Minibinder mutations against a Chitinophaga DUF6881 protein

The target is a DUF6881 domain-containing protein from Chitinophaga, and the sequence used may be one domain of it. The binding site spans strands, loops and helical segments, mixing hydrophobic patches with acidic side chains.

Target sequence: MEYLKISWLHRFEDQPIFLYSEIDNQRFENRKIEIYEDGSFGIANCNFHFGGTALSDLVMPEIADISGDKQFFPELITQAEFELIWNQYYYFLS

Starting binder, an 83-residue design with three helices: NPGLSAYQQVLVNSSPNWGRRRMAIFKDFYELLETMAAERNPRAEDRLDFLIARLEKEKEPEAREILARARALREEHRRLMRQ

Predicted structure:
Amino acid sequence: MEYLKISWLHRFEDQPIFLYSEIDNQRFENRKIEIYEDGSFGIANCNFHFGGTALSDLVMPEIADISGDKQFFPELITQAEFELIWNQYYYFLS
Amino acid sequence: NPGLSAYQQVLVNSSPNWGRRRMAIFKDFYELLETMAAERNPRAEDRLDFLIARLEKEKEPEAREILARARALREEHRRLMRQ
């Protein structure tokens, strides 16, 4: 698994400012978290989705290709960091 | 779409109703909280406060309708928790 955090610089009110992705060996999304400026959020996995968030069925671009669009600031994160964020939001729904 | 960057294509692919994302958030939260309140879940009140605070900042009529329903749900949940 690879774990991405993508910071998105934009002016939209209805789009997330942080996107977290867990990506499998074939670079398909396995879990996703989207965070909005007001603290609203969405999460998804293969069996569950919330907040209008859904997994993409596209191959995730490499980090260099993502950062080629200057509005996106991708970074690799650890599994532990991803799990902390996922559990925080998942528990909010419980 | 040839005008989109590689990651924008991922975003569009996973969000076909992209202009309505905030309403999807509010609707999903309300539906979850309706279930939690019906089950007398004590955590429902904090989640209702979270949802109501965000909805109070919205001017769109659909969001204002959800706000009215969320406020009513919070009062009903408070009543059930006193039983």

All structures and binding effects here are model predictions, so experiments might show something different. Each step mutates the parent, meaning the best design so far. Mutations always refer to the binder.

1. R20Y/L32A/R43M. Leu32, on helix 2, rests against target Phe50 and Leu93, while Arg43, on helix 3, hydrogen-bonds to the backbone of target Ser94. Loop residue Arg20 has no lasting partner. The variant is a much poorer predicted binder. Ala32 only grazes target Phe50, and neither Tyr20 nor Met43 holds a contact. Lost hydrophobic cover and the missing hydrogen bond may both contribute.

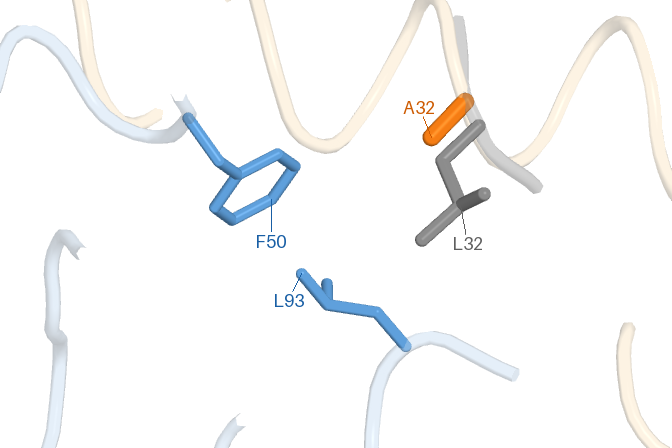
L32A beside target Phe50 and Leu93, with the old side chain gray, the new one orange and target residues blue. Throughout, dashed lines are the polar contacts of just the one model drawn; a bond that most other predictions lack is treated as absent in the text.

2. V10A/I25E. Val10, on helix 1, touches target Met60 and Pro61; Ile25, on helix 2, lies on target Tyr36, Ser40 and Gly51. The pair is predicted to be damaging. Ala10 trades its packing for a backbone hydrogen bond to target Ser56, and Glu25 retains only target Gly51. Both mutations remove nonpolar surface, and a carboxylate is probably costly to bury here.

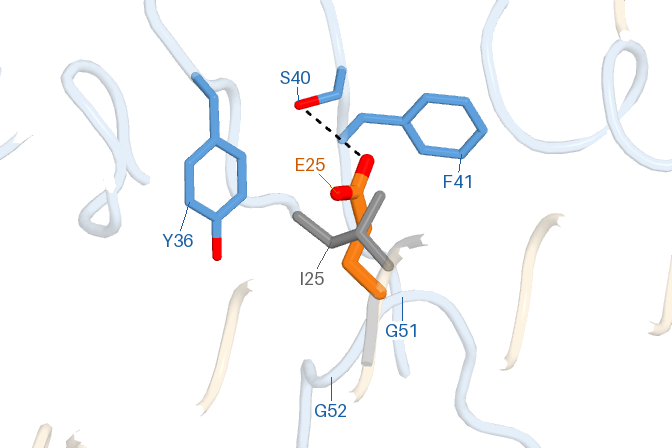
I25E with target Tyr36, Ser40, Phe41, Gly51 and Gly52.

3. Y7I/V10Y. On helix 1, Tyr7 contacts target Ile6, Met60, Ile66 and Phe72, and Val10 meets target Met60 and Pro61. This design is a better predicted binder and becomes the parent. Ile7 sits against target Ile66, Asp69 and Phe72. Tyr10 spreads over target Ser56 and Leu58 through Pro61 and hydrogen-bonds to target Glu29, although binder Asn13 loses its hydrogen bonds. The ring's broad coverage plausibly helps, but the two mutations are not tested separately.

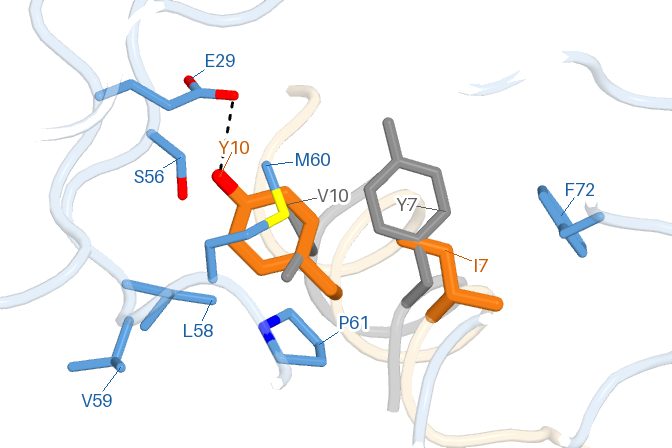
V10Y and Y7I with target Glu29, Ser56, Leu58 through Pro61, and Phe72.

4. W18S/D28S/R54Y. Loop residue Trp18 leans on target Gln15. Asp28, on helix 2, touches target Phe50 and hydrogen-bonds to the backbone of target Gly51; Arg54, on helix 3, bonds to that of target Asp38. By the model, the result is far less likely to bind. The binder shifts position, Ser18 and Tyr54 have no stable partners, and Ser28 just brushes target Phe12 and Gln71. Removing three separate anchors probably unseats it.

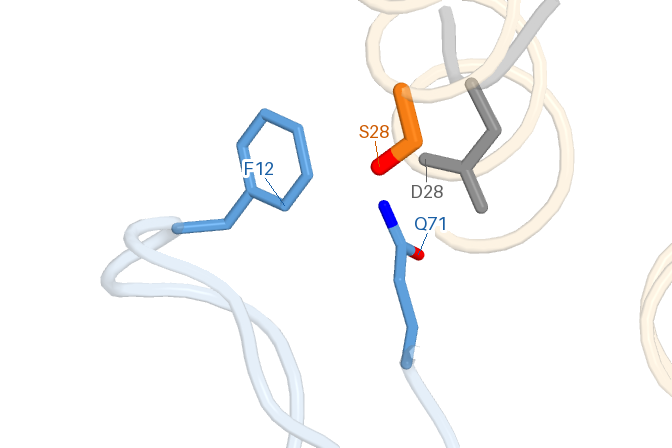
D28S with target Phe12 and Gln71, the old binder overlaid on the new pose.

5. I7M/A24L. Ile7 meets target Ile66, Asp69 and Phe72, while Ala24, on helix 2, scarcely reaches target Gly51 and Gly52. Together the mutations give a poorer predicted binder. Met7 reaches target Ile6, Met60, Ile66 and Phe72, and Leu24 settles on target Gly52, but binder Gln8 loses its hydrogen bond to target Asp69. That loss or methionine's flexibility may outweigh the added packing.

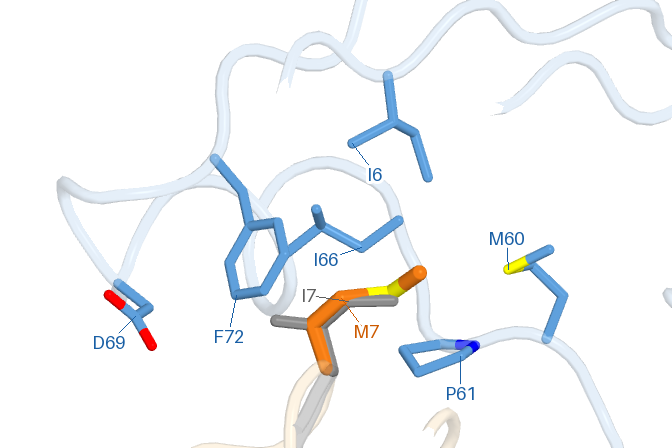
I7M among target Ile6, Met60, Ile66, Asp69 and Phe72.

6. I7K/L32A. Ile7 occupies the patch around target Ile66 and Phe72, and Leu32 covers target Phe50 and Leu93. The combination is predicted to be severely damaging. In a shifted pose, Lys7 hydrogen-bonds to the backbone of target Asp65 and Ala32 loses contact. Putting a charge on one hydrophobic patch while uncovering another likely destabilizes the arrangement.

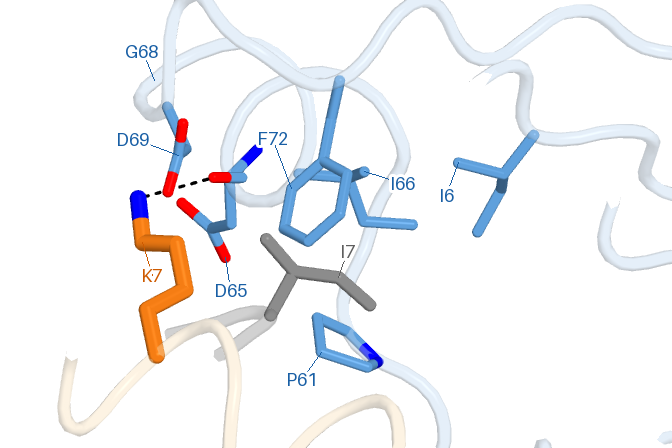
I7K near target Asp65, Ile66, Asp69 and Phe72.

7. L11P/F50W. Leu11, on helix 1, nestles against target Trp8 and Phe72; binder Phe50, on helix 3, lies on target Gly39 and Phe92. The model makes this variant much less likely to bind. The binder moves, leaving Pro11 with only glancing contacts and Trp50 against target Ser40 and Phe92. Proline lacks the backbone NH needed within a helix and is the likelier culprit, though the larger ring could also contribute.

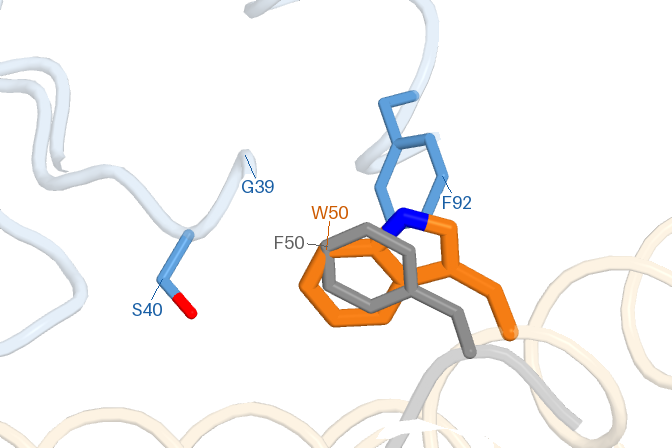
F50W with target Gly39, Ser40 and Phe92.

8. S5H/I7L. Ser5, just before helix 1, hydrogen-bonds to target Asp69, which Ile7 touches along with target Ile66 and Phe72. A poorer predicted binder results. His5 hardly reaches target Asp69, and Leu7 contacts target Ile6, Ile66 and Phe72. The hydrophobic packing survives, so the weakened hold on the aspartate is a plausible cause.

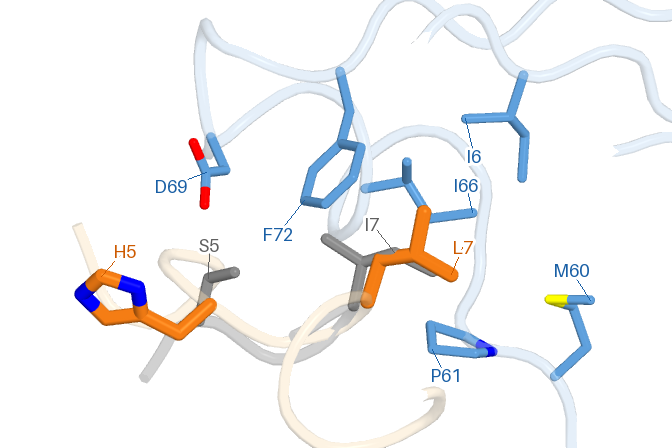
I7L and S5H with target Ile6, Ile66, Asp69 and Phe72.

9. Q8K/I25V. Gln8, on helix 1, hydrogen-bonds to target Asp69 and touches target Phe72; Ile25 covers target Tyr36, Ser40 and Gly51. These mutations are predicted to be damaging. Lys8 forms a salt bridge with target Asp69 and a hydrogen bond to target Gln71, but Val25 keeps only target Gly51. Binder Arg21 and Arg22 also lose salt bridges to target Glu34 and Asp38, so one new ion pair apparently cannot offset the losses.

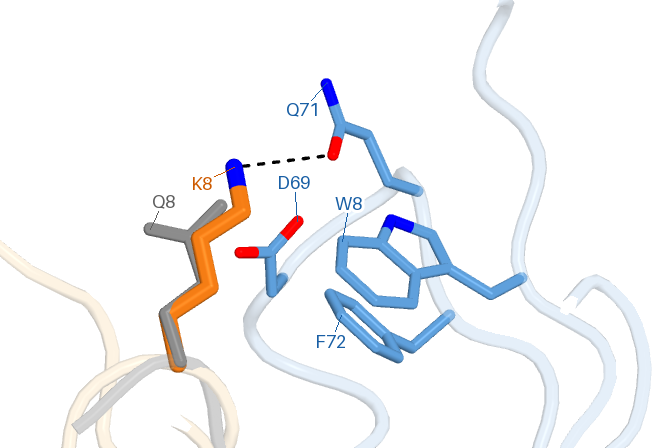
Q8K with target Trp8, Asp69, Gln71 and Phe72.

10. F29V/L32Y. On helix 2, Phe29 contacts target Phe41, Phe50 and Phe92, and Leu32 adjoins target Phe50 and Leu93. The design is far less likely to bind, by the model. Its placement is too uncertain for contacts to be assigned. Shrinking one side chain while enlarging its neighbor may spoil the fit to this aromatic cluster.

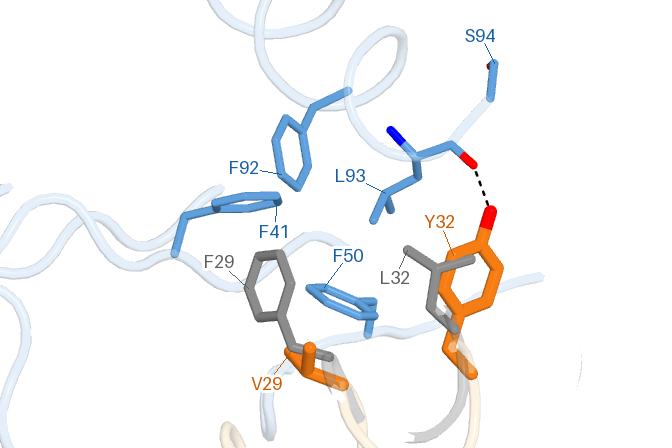
L32Y and F29V with target Phe41, Phe50, Phe92, Leu93 and Ser94.

11. I25F/M36Q/N41T. Ile25 rests on target Tyr36, Ser40 and Gly51. Binder Met36, on helix 2, skims target Ser94, and loop residue Asn41 has no regular contact. The set is predicted to be advantageous and is carried forward. Phe25 reaches target Ser40, Phe41 and Phe50, Gln36 hydrogen-bonds to the backbone of target Leu93, and Thr41 stays unengaged. Ring-against-ring packing is an appealing explanation, though this step does not isolate it.

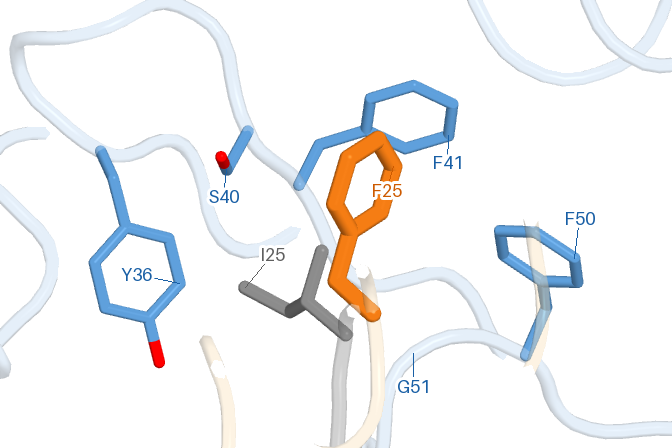
I25F with target Tyr36, Ser40, Phe41, Phe50 and Gly51.

12. A6Y/A24S/D28Q. Ala6, on helix 1, lightly touches target Pro61 and Asp65, as Ala24 does target Gly51 and Gly52. Asp28 meets target Phe50 and bonds to the backbone of target Gly51. The outcome is a much poorer predicted binder. Yet Tyr6 packs against target Pro61 and bonds to the backbone of target Val59, Gln28 adds a bond to that of target His49, and Ser24 changes little. The contacts do not explain the drop.

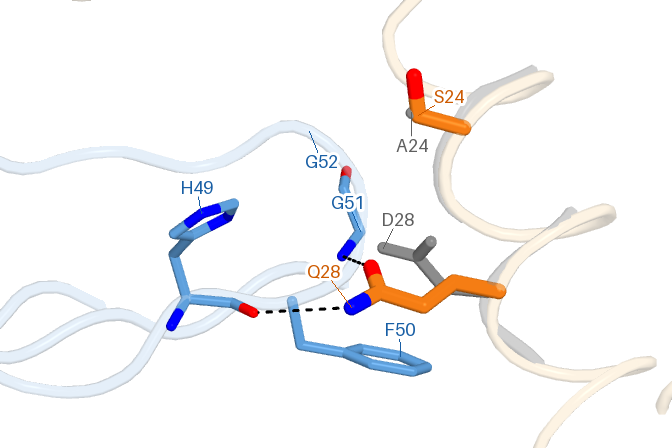
D28Q and A24S beside target His49, Phe50, Gly51 and Gly52.

13. Q8E/F29Y. Gln8 hydrogen-bonds to target Asp69, and Phe29 lies against target Phe50 and Phe92. By the model, binding becomes less likely. Tyr29 keeps both aromatic partners, while Glu8 bonds to target Gln71 but puts a negative charge next to target Asp69. Repulsion is the most evident explanation, though the tyrosine hydroxyl may carry a cost too.

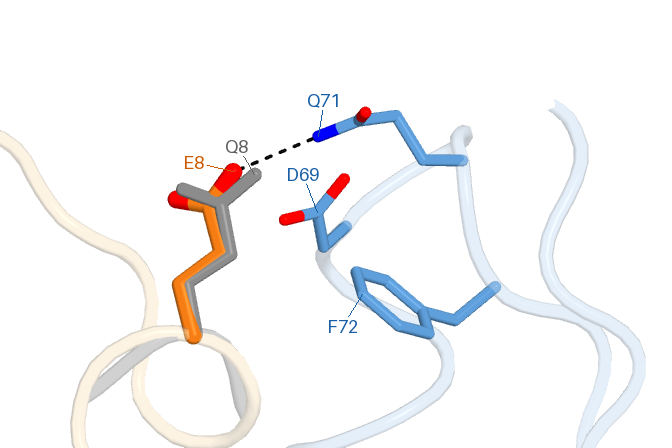
Q8E with target Asp69, Gln71 and Phe72.

14. S15L. Ser15, in the loop after helix 1, makes no persistent contact. The mutation is predicted to be tolerated, with essentially no change, and the parent stays. Leu15 only brushes target Glu34, so it probably buries too little surface to matter.

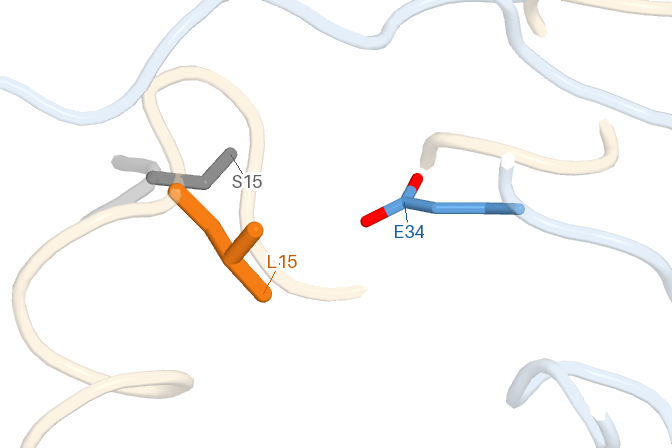
S15L near target Glu34.

15. F26R/L32I. On helix 2, Phe26 grazes target Asp38 and Ser40, and Leu32 touches target Leu93. The pair is predicted to be highly damaging. Arg26 nevertheless gains a salt bridge to target Asp38, and Ile32 contacts target Phe50 and Leu93. The interface offers no clear reason; Phe26 may support the binder's own fold, or the β-branched isoleucine may suit the helix less well.

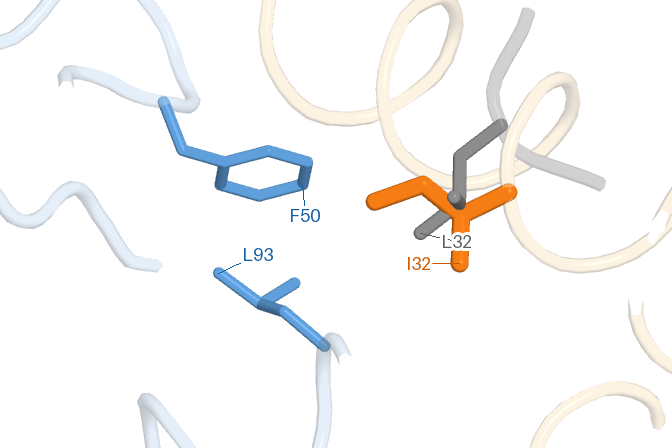
L32I with target Phe50 and Leu93.

16. Q36M. Gln36 hydrogen-bonds to the backbone of target Leu93. Restoring the original methionine gives a better predicted binder, which becomes the parent. Met36 gives up that bond and barely reaches target Ser94, while binder Phe50 gains packing against target Phe92. Methionine may fit better within the binder itself. This also suggests that the gain in step 11 comes from Phe25 or Thr41 rather than Gln36.

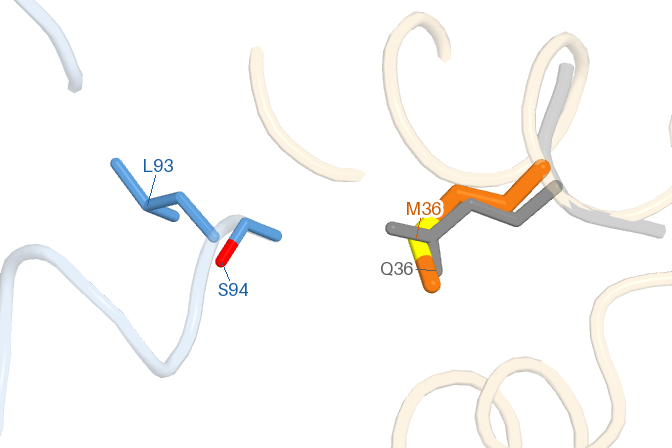
Q36M beside target Leu93 and Ser94.

17. N13Q/M23L. Asn13, on helix 1, only just reaches target Leu58, and Met23, on helix 2, skims target Asp14. The model finds this design more likely to bind, and both mutations are kept. The longer Gln13 rests on target Leu58, while Leu23 has no lasting contact. Added packing or glutamine's greater helix preference may help, but neither mutation can be credited alone.

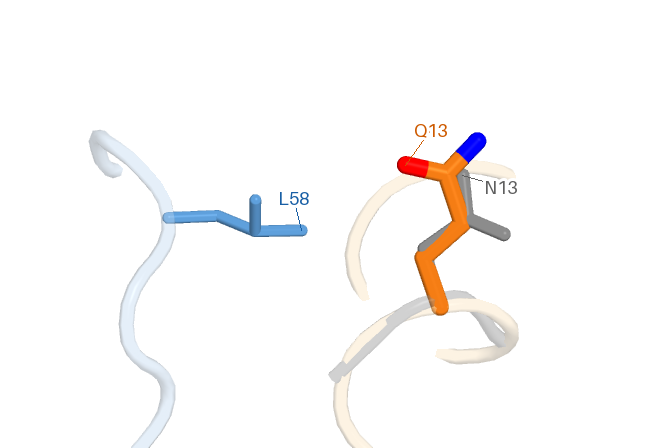
N13Q beside target Leu58.

18. L11A/F50I/R54Y. Leu11 contacts target Trp8 and Phe72, binder Phe50 covers target Gly39 and Phe92, and Arg54 bonds to the backbone of target Asp38. This variant is a far poorer predicted binder. Ala11 keeps both partners with a much smaller side chain, and Ile50 retains only target Phe92. Tyr54 bonds to the target backbone from Asp38 to Ser40, but binder Trp18 loses its packing on target Trp8. Thinner hydrophobic packing and a lost positive charge probably outweigh the new bonds.

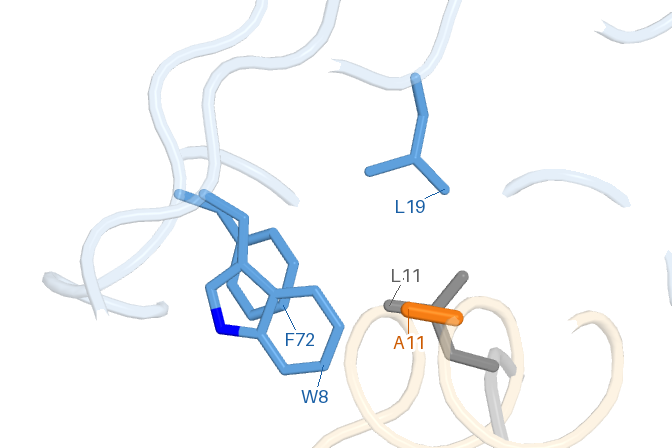
L11A with target Trp8, Leu19 and Phe72.

The best design comes from step 17 and carries Y7I/V10Y/N13Q/M23L/I25F/N41T. It is a far better predicted binder than the start, with a confidently modelled interface.

Final sequence: NPGLSAIQQYLVQSSPNWGRRRLAFFKDFYELLETMAAERTPRAEDRLDFLIARLEKEKEPEAREILARARALREEHRRLMRQ

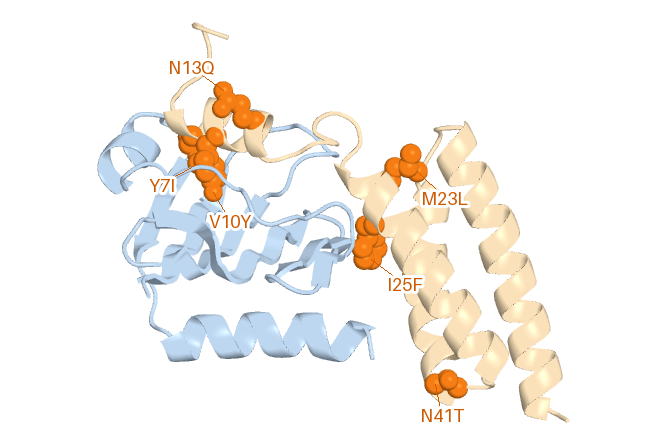
The final complex, with the target pale blue, the binder pale orange and side chains that differ from the start as orange spheres.

The predictions favor covering two hydrophobic regions of this target, although most evidence comes from combined mutations. On helix 1, they favor branched aliphatic Ile7 and Leu11 against target Ile66, Phe72 and Trp8, with aromatic Tyr10 across the target's Ser56 to Pro61 loop. On helices 2 and 3, they favor phenylalanines at 25, 29 and 50, plus Leu32, against target Phe41, Phe50, Phe92 and Leu93. Methionine is preferred to glutamine at binder position 36.

Around these regions, the favored design keeps a small hydrogen-bond donor, Ser5, and neutral Gln8 near target Asp69. Its Arg21 and Arg22 pair with target Glu34, Asp14 and Asp38, its Trp18 lies on target Trp8 and Gln15, and its Asp28, Arg47 and Arg54 bond to the target backbone. The predictions argue against charges at binder positions 7 and 25, an acid at 8, proline within helix 1, and shrinking the hydrophobic anchors. Extra hydrogen bonds or salt bridges do not by themselves make a better predicted binder.